# Side-chain changes in a nanobody designed against ComFB

The target was the competence protein ComFB from Gammaproteobacteria. The site was a mostly helical surface, with nonpolar side chains flanked by charged ones, and the binder was a 126-residue nanobody.

Target sequence: MKLDDDIHNYYEKLTLDHIVELGLDSEKDAEYLADLCCISLNLLPPRYIRYEVDMAFYLPQSERFEMQMKVKEAVARARQFLDSNQ

Starting nanobody: QVQLVESGGGLVQAGGSLRLSCAASPRSIIVFNVGWYRQAPGKQRELVAAIIGLRRLKYGDFVKGRFTISRGNAKNTVYLQMNSLSVEDTAVYYCAAGRVTDLSPGAVRVDAMDYWGQGTQVTVSS

Backbone model:
């Protein structure tokens, strides 16, 4: 049995958004970015959803800001781990 | 900006297989919703397969388990494995990429894709 195809972690969207905001998709190759996503998502709590519009209607502004800040911190820590292994 | 270059098309007998490749440059493909679309003569372009975000897969209803989309991060390439081909699969196949700002089912619409390859012809003979 498999999960519904629409079930996904909302932090995936927020992490990818932040990576693009930082311009990392132009600086780093896909192997680095895959590791970055993996490490970042493992530092973030699960937030599974089926529909993106539910976040637009039900997520309070203060919680949205907190989630975005968690992502910024997780990505920064993940970058530190990846870059320091050089 | 990202460039998409398809390869792997050609002539194949019904029941046969082909593997299409879509090489992307210079931006990393992992930050895009990516997909394969096809257009037969006189028809509108239609979704074949897509990867939304990191790993959510969508397939056109006509695929019926015969095709598999995948992403090779090391080569910055998107693949389409096509098995059990029939004459109805004859079309030009296009690789496309759209921004991951939308992970909804609407992200696979043709008008949601920002970048397109030139297409590769797949011809299935009976």
């Amino acid at each position: 049995m498999k999960l519904d195809d629409d079930i996904h972690n909302y932090y995936e969207k927020l992490t990818l958004d932040h990576i693009v905001e930082l311009g990392l998709d132009s600086e780093k190759d896909a192997e680095y970015l895959a590791d970055l996503c993996c490490i970042s998502l493992n530092l973030l709590p699960p937030r599974y959803i089926r529909y993106e519009v539910d976040m637009a209607f039900y997520l309070p502004q203060s919680e949205r800001f907190e989630m975005q800040m968690k992502v910024k911190e997780a990505v920064a820590r993940a970058r530190q781990f990846l870059d320091s292994n050089q | 900006q990202v460039q998409l270059v398809e390869s792997g098309g050609g002539l194949v007998q019904a029941g046969g297989s082909l593997r299409l490749s879509c090489a992307a440059s210079p931006r990393s493909i992992i930050v895009f919703n990516v997909g394969w679309y096809r257009q037969a003569p006189g028809k509108q372009r239609e979704l074949v397969a897509a990867i939304i975000g990191l790993r959510r897969l969508k397939y056109g209803d006509f695929v019926k388990g015969r095709f598999t989309i995948s992403r090779g991060n090391a080569k910055n390439t998107v693949y389409l494995q096509m098995n059990s081909l029939s004459v109805e699969d004859t079309a030009v196949y296009y690789c496309a990429a759209g921004r991951v700002t939308d992970l909804s089912p609407g992200a696979v619409r043709v008008d949601a894709m920002d970048y397109w390859g030139q297409g590769t012809q797949v011809t299935v003979s009976s």

Residues were numbered sequentially along each chain, not by an antibody scheme. All structures and binding effects were computed and would need confirmation by experiment. Each round made one change to the baseline, the best design up to that point.

## 1. Serine 28 to alanine

In CDR1, Ser28 hydrogen-bonded to the backbones of target Asp25 and Lys28 and rested against Ala30. With alanine, the predicted grip on the target tightened, and the change was kept. Ala28 lost the Lys28 bond but retained the one to Asp25 and packed against both Asp25 and Ala30. Binder Ile30 also reached target Ala30, suggesting that a small nonpolar residue let the loop sit more snugly.

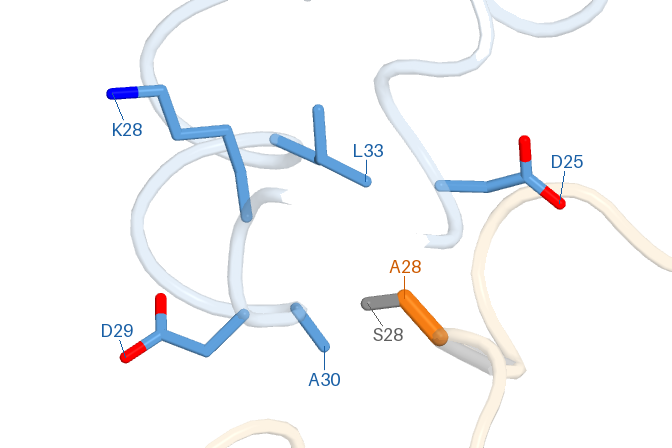
Serine 28 (gray) to alanine (orange), with target residues including Asp25, Lys28 and Ala30 in blue. These views use one predicted model apiece and draw its polar contacts as dashes; only those that persist from model to model count as bonds in the text.

## 2. Threonine 101 to valine

Thr101 in CDR3 made a backbone hydrogen bond to target Lys13. According to the model, valine probably did not alter affinity, so threonine stayed. Val101 only grazed Lys13, and the threonine hydroxyl appeared to contribute little.

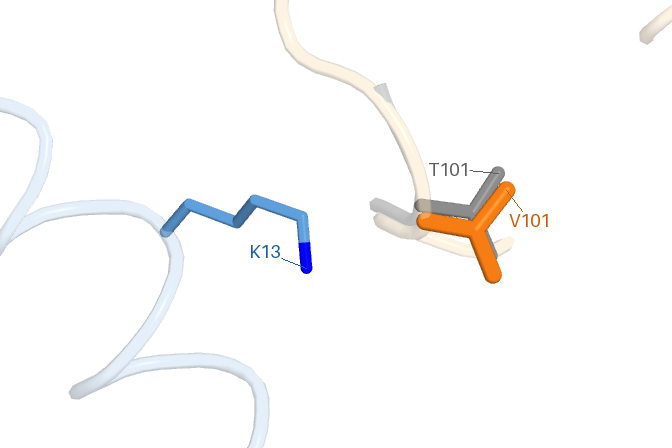
Threonine 101 to valine, beside target Lys13.

## 3. Arginine 27 to tryptophan

Arg27 in CDR1 formed a salt bridge with target Asp25. The tryptophan variant, built from the baseline, was predicted to be much the weaker binder and was dropped. It could not be placed reliably on the target. Losing the positive charge opposite Asp25 was a plausible cause, as was the bulk of the ring.

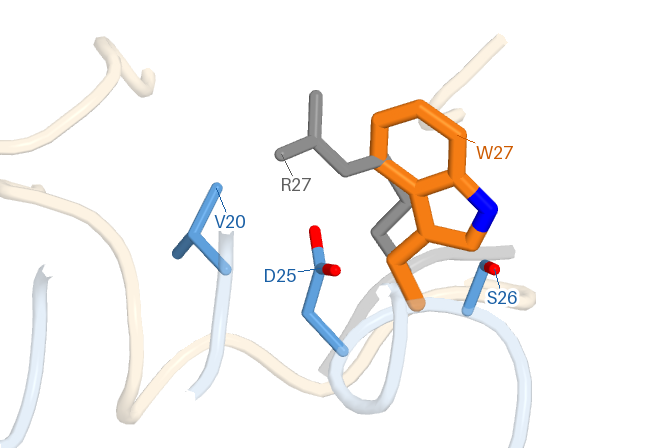
Arginine 27 to tryptophan, with target Val20, Asp25 and Ser26.

## 4. Valine 31 to leucine

Val31 in CDR1 lay against target Val20 and Asp25. Leucine left the nanobody a far weaker binder in the prediction, and valine was retained. No dependable complex emerged. Since both residues are hydrophobic, the likely problem was leucine's extra length or different branching.

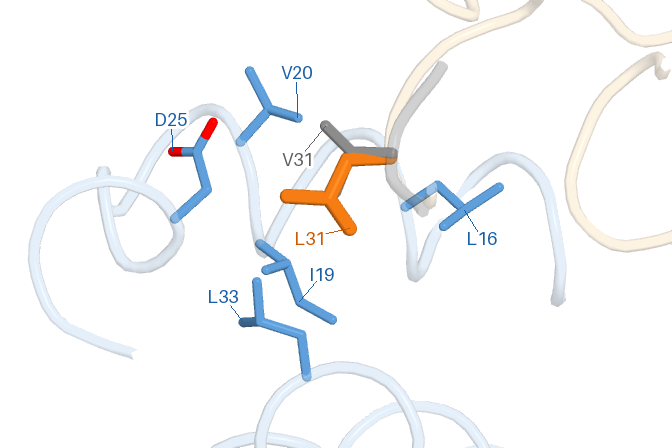
Valine 31 to leucine, with target Leu16, Ile19, Val20 and Asp25.

## 5. Proline 26 to glycine

Pro26 in CDR1 only brushed target Asp25. The modelled grip of the glycine variant neither tightened nor loosened, and the baseline stood. Gly26 made slight contact with target Ser26, while binder Arg27 added packing on Asp25. The rigidity of proline seemed unimportant here.

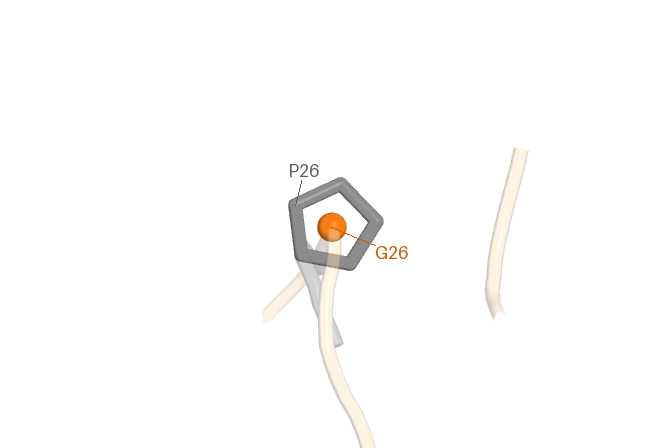
Proline 26 to glycine, with no target residue near enough to be shown.

## 6. Leucine 54 to arginine

Leu54 in CDR2 packed against target Glu12, Leu16 and Cys37, and its backbone hydrogen-bonded to Glu12. Per the model, arginine probably lowered affinity sharply, and it was not kept. The variant's binding geometry was uncertain. Despite the nearby glutamate, this partly nonpolar patch may have been a poor place to bury a long, charged side chain.

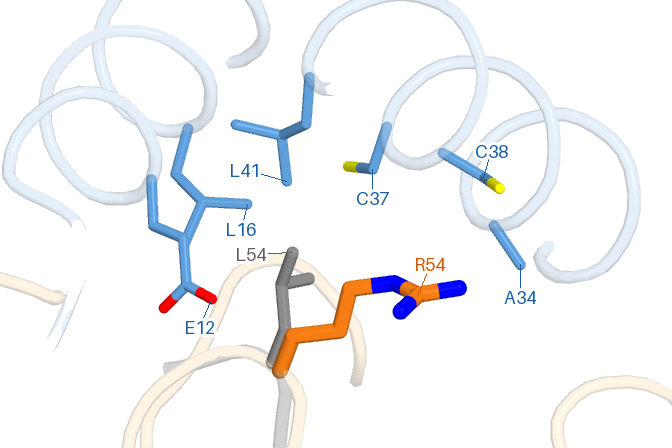
Leucine 54 to arginine, with target Glu12, Leu16, Cys37 and Leu41.

## 7. Isoleucine 30 to methionine

Ile30 in CDR1 sat on target Ala30, Leu33 and Ala34. Compared with the baseline, the methionine variant was computed to be by far the weaker binder and was set aside. It gave no trustworthy structure of the complex. A flexible, unbranched chain possibly fitted this nonpolar helix face less well than the stiffer isoleucine.

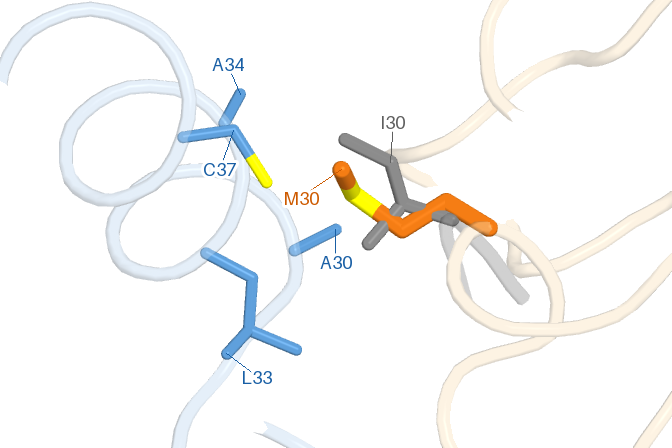
Isoleucine 30 to methionine, with target Ala30, Leu33, Ala34 and Cys37.

## 8. Alanine 28 to arginine

Ala28 touched target Asp25 and Ala30 and shared a backbone hydrogen bond with Asp25. Arginine made the nanobody a weaker predicted binder, so alanine remained. Arg28 kept its Asp25 contacts but lay against Leu33 instead of Ala30, and binder Ile30 and Asn73 also lost contact with Ala30. The larger side chain probably nudged the nanobody off that part of the helix.

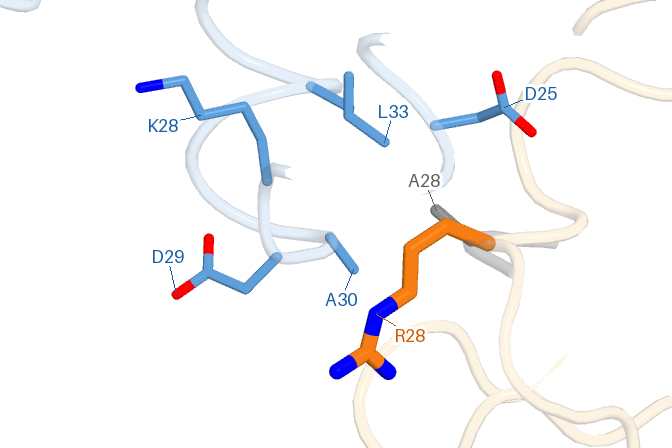
Alanine 28 to arginine, with target Asp25, Ala30 and Leu33.

## 9. Leucine 54 to phenylalanine

Leu54 still occupied the patch formed by target Glu12, Leu16 and Cys37. With phenylalanine the predicted grip loosened, and leucine was retained. Phe54 preserved the contacts and added target Leu41, so the contacts alone did not explain the loss. Taken with round 6, the result suggested that both nonpolar character and shape mattered.

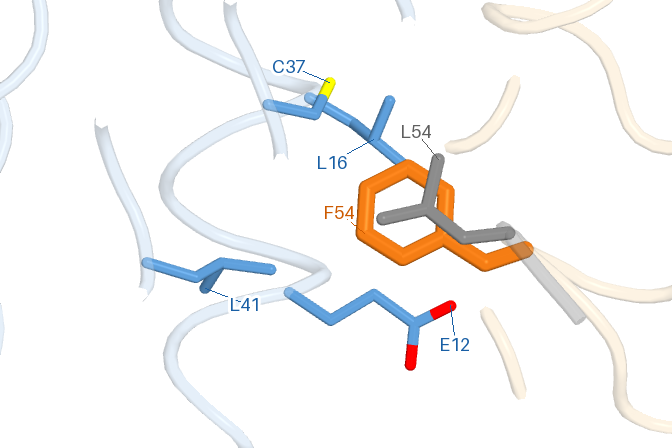
Leucine 54 to phenylalanine, with target Glu12, Leu16, Cys37 and Leu41.

## 10. Phenylalanine 32 to tryptophan

Phe32 in CDR1 had no consistent contact with the target. The model indicated that tryptophan probably boosted affinity, and this variant became the baseline. Trp32 packed against target Val20 and hydrogen-bonded to Asp25, a pairing suited to indole, which offers both a nonpolar face and an NH donor. Nearby, binder Arg27 gained a hydrogen bond to target Ser26 and binder Val31 reached target Leu16, although binder Ala28 left target Ala30.

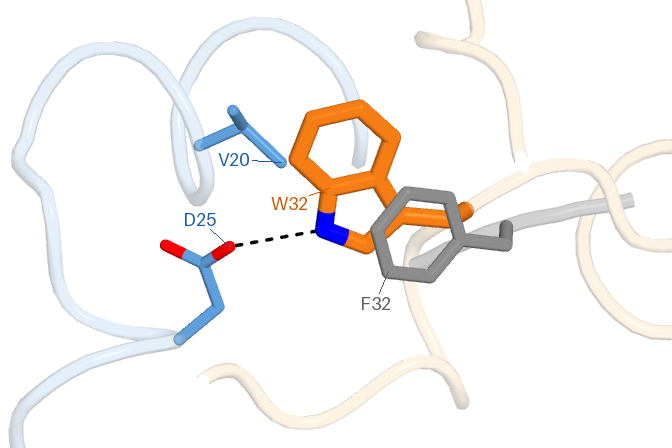
Phenylalanine 32 to tryptophan, with target Val20 and Asp25.

## 11. Valine 31 to tyrosine

Val31 now nestled among target Leu16, Ile19, Val20 and Asp25. Built from the new baseline, the tyrosine variant was predicted to bind far more weakly and was discarded. Its position on the target was unresolved. As with leucine, the space was probably too tight for a larger side chain.

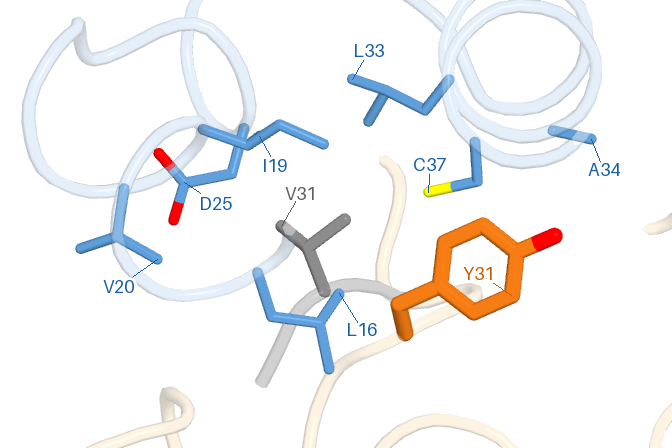
Valine 31 to tyrosine, with target Leu16, Ile19, Val20, Asp25 and Leu33.

## 12. Threonine 101 to tyrosine

Thr101 still met target Lys13 through a backbone hydrogen bond. Tyrosine left the nanobody an equally good binder in the model and was not adopted. Tyr101 merely skimmed target Lys13 and Asp17, while binder Val100 gained contact with Lys13. Tolerance of both valine and tyrosine implied that little depended on this side chain.

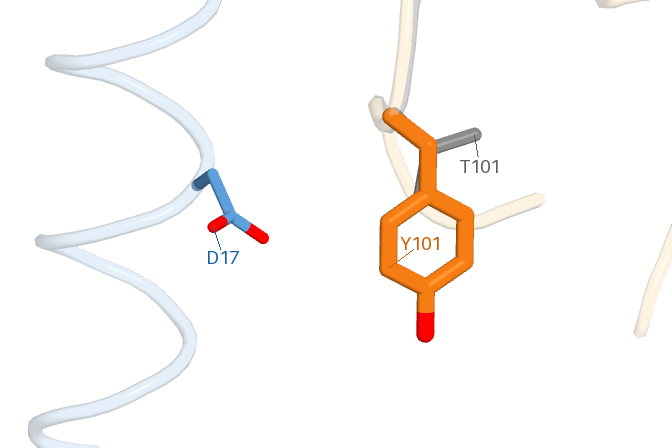
Threonine 101 to tyrosine, beside target Asp17.

## 13. Aspartate 102 to glutamate

Asp102 in CDR3 rested against target Glu52. The computed grip was neither tighter nor looser with glutamate, so aspartate stayed. Glu102 touched the same residue, and lengthening one acid beside another presumably offered no new attraction.

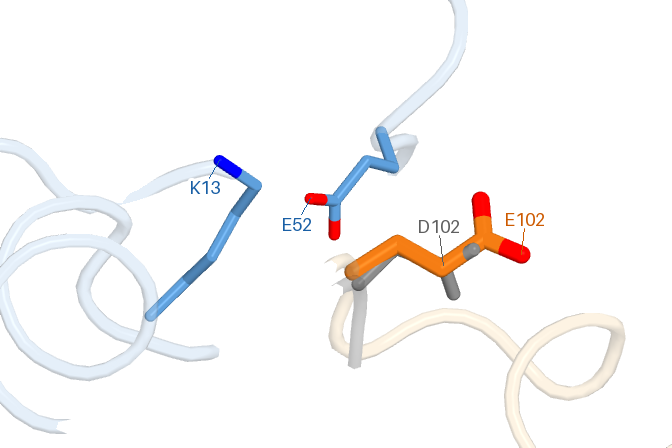
Aspartate 102 to glutamate, with target Lys13 and Glu52.

## 14. Leucine 103 to threonine

Leu103 in CDR3 contacted target His8, Glu12 and Lys13 and made a backbone hydrogen bond to Glu52. Against the baseline, the threonine variant was the stronger predicted binder and was carried forward. Thr103 itself only grazed target Arg64, but binder Arg56 gained a salt bridge to target Glu52. Binder Ala28 and Val100 also gained packing on target Asp25 and Lys13, respectively. The benefit was probably indirect, with the interface resettling once a bulky nonpolar group left these polar surroundings.

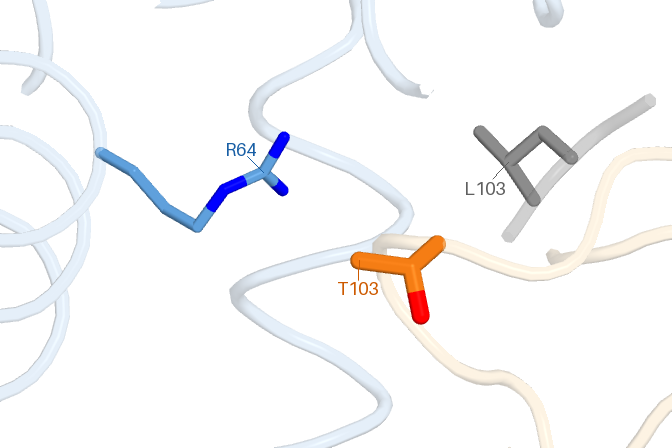
Leucine 103 to threonine near target Arg64, with the earlier binder overlaid on the new pose.

## 15. Arginine 56 to lysine

Arg56 in CDR2 formed salt bridges with target Asp6 and Glu52 and a hydrogen bond with His8. By the model's estimate, lysine probably lowered affinity, and arginine was kept. Lys56 made only glancing contact with target Asp5 and His8. Positive charge alone seemed insufficient, since arginine's broad guanidinium group can engage several partners more readily than lysine's amine.

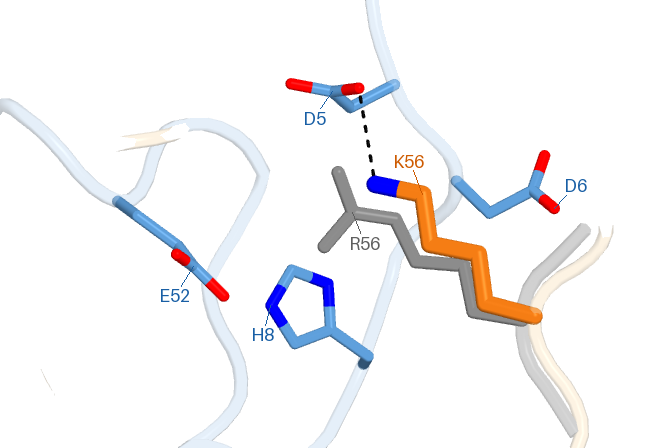
Arginine 56 to lysine, with target Asp5, Asp6, His8 and Glu52.

## 16. Valine 100 to arginine

Val100 in CDR3 packed against target Lys13 and Leu16. Arginine left a much weaker predicted binder and was rejected. Arg100 found no stable partner, and binder Val31 and Trp32 lost their packing on target Ile19 and Val20, respectively. New polar contacts, including a salt bridge from binder Arg55 to target Glu12, did not compensate. Lost nonpolar packing and repulsion from Lys13 were likely contributors.

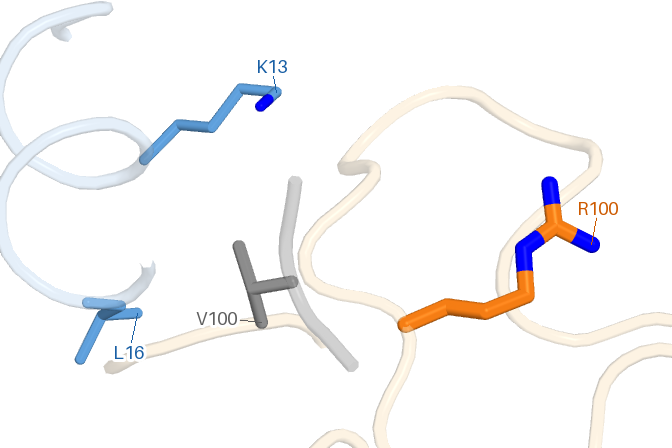
Valine 100 to arginine, with target Lys13 and Leu16.

## 17. Serine 104 to phenylalanine

Ser104 in CDR3 lightly touched target Lys13 and Glu52. The predicted grip of the phenylalanine variant neither tightened nor loosened, and serine remained. Phe104 made no lasting target contact, consistent with a peripheral position. Binder Asp102 lost hydrogen bonds to target Tyr10 and Gln68, and the contacts did not explain why this carried no evident cost.

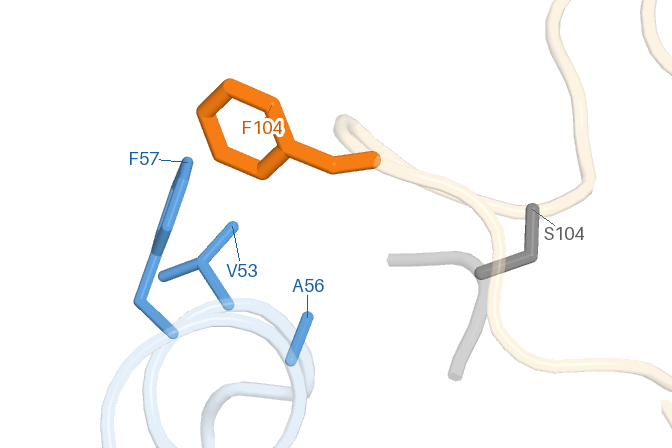
Serine 104 to phenylalanine near target Val53, Ala56 and Phe57, with the earlier binder overlaid on the new pose.

## Resulting design and target preferences

The best design combined serine 28 to alanine, phenylalanine 32 to tryptophan and leucine 103 to threonine. It was predicted to bind far better than the starting nanobody, and its interface was modelled with confidence.

Final nanobody: QVQLVESGGGLVQAGGSLRLSCAASPRAIIVWNVGWYRQAPGKQRELVAAIIGLRRLKYGDFVKGRFTISRGNAKNTVYLQMNSLSVEDTAVYYCAAGRVTDTSPGAVRVDAMDYWGQGTQVTVSS

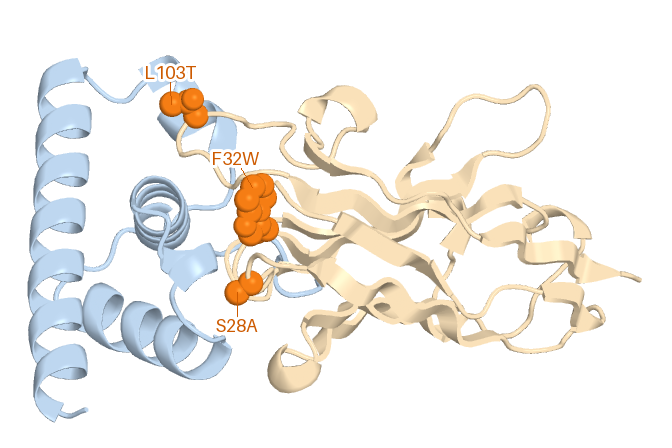
The whole final complex, with the target pale blue, the binder pale orange and the side chains that differ from the start as orange spheres.

The predictions favored a CDR1 closely fitted around target Asp25 and the adjoining nonpolar helix surfaces. On the binder, this meant arginine at 27 for the salt bridge, a small alanine at 28, the beta-branched Ile30 and Val31 for packing, and tryptophan at 32 for both packing and hydrogen bonding. Aliphatic Leu54 and Val100 were favored against target Leu16, and arginine at 56 for bridging target Asp6 and Glu52.

Threonine was preferred to leucine at binder position 103, whereas positions 26, 101, 102 and 104 were indifferent to the changes tried. The predictions argued against enlarging Val31, placing arginine at 28, 54 or 100, or putting tryptophan at 27 or phenylalanine at 54. Even conservative replacements, such as methionine at 30 and lysine at 56, lowered predicted affinity, suggesting that this site selected for side-chain shape as well as chemistry.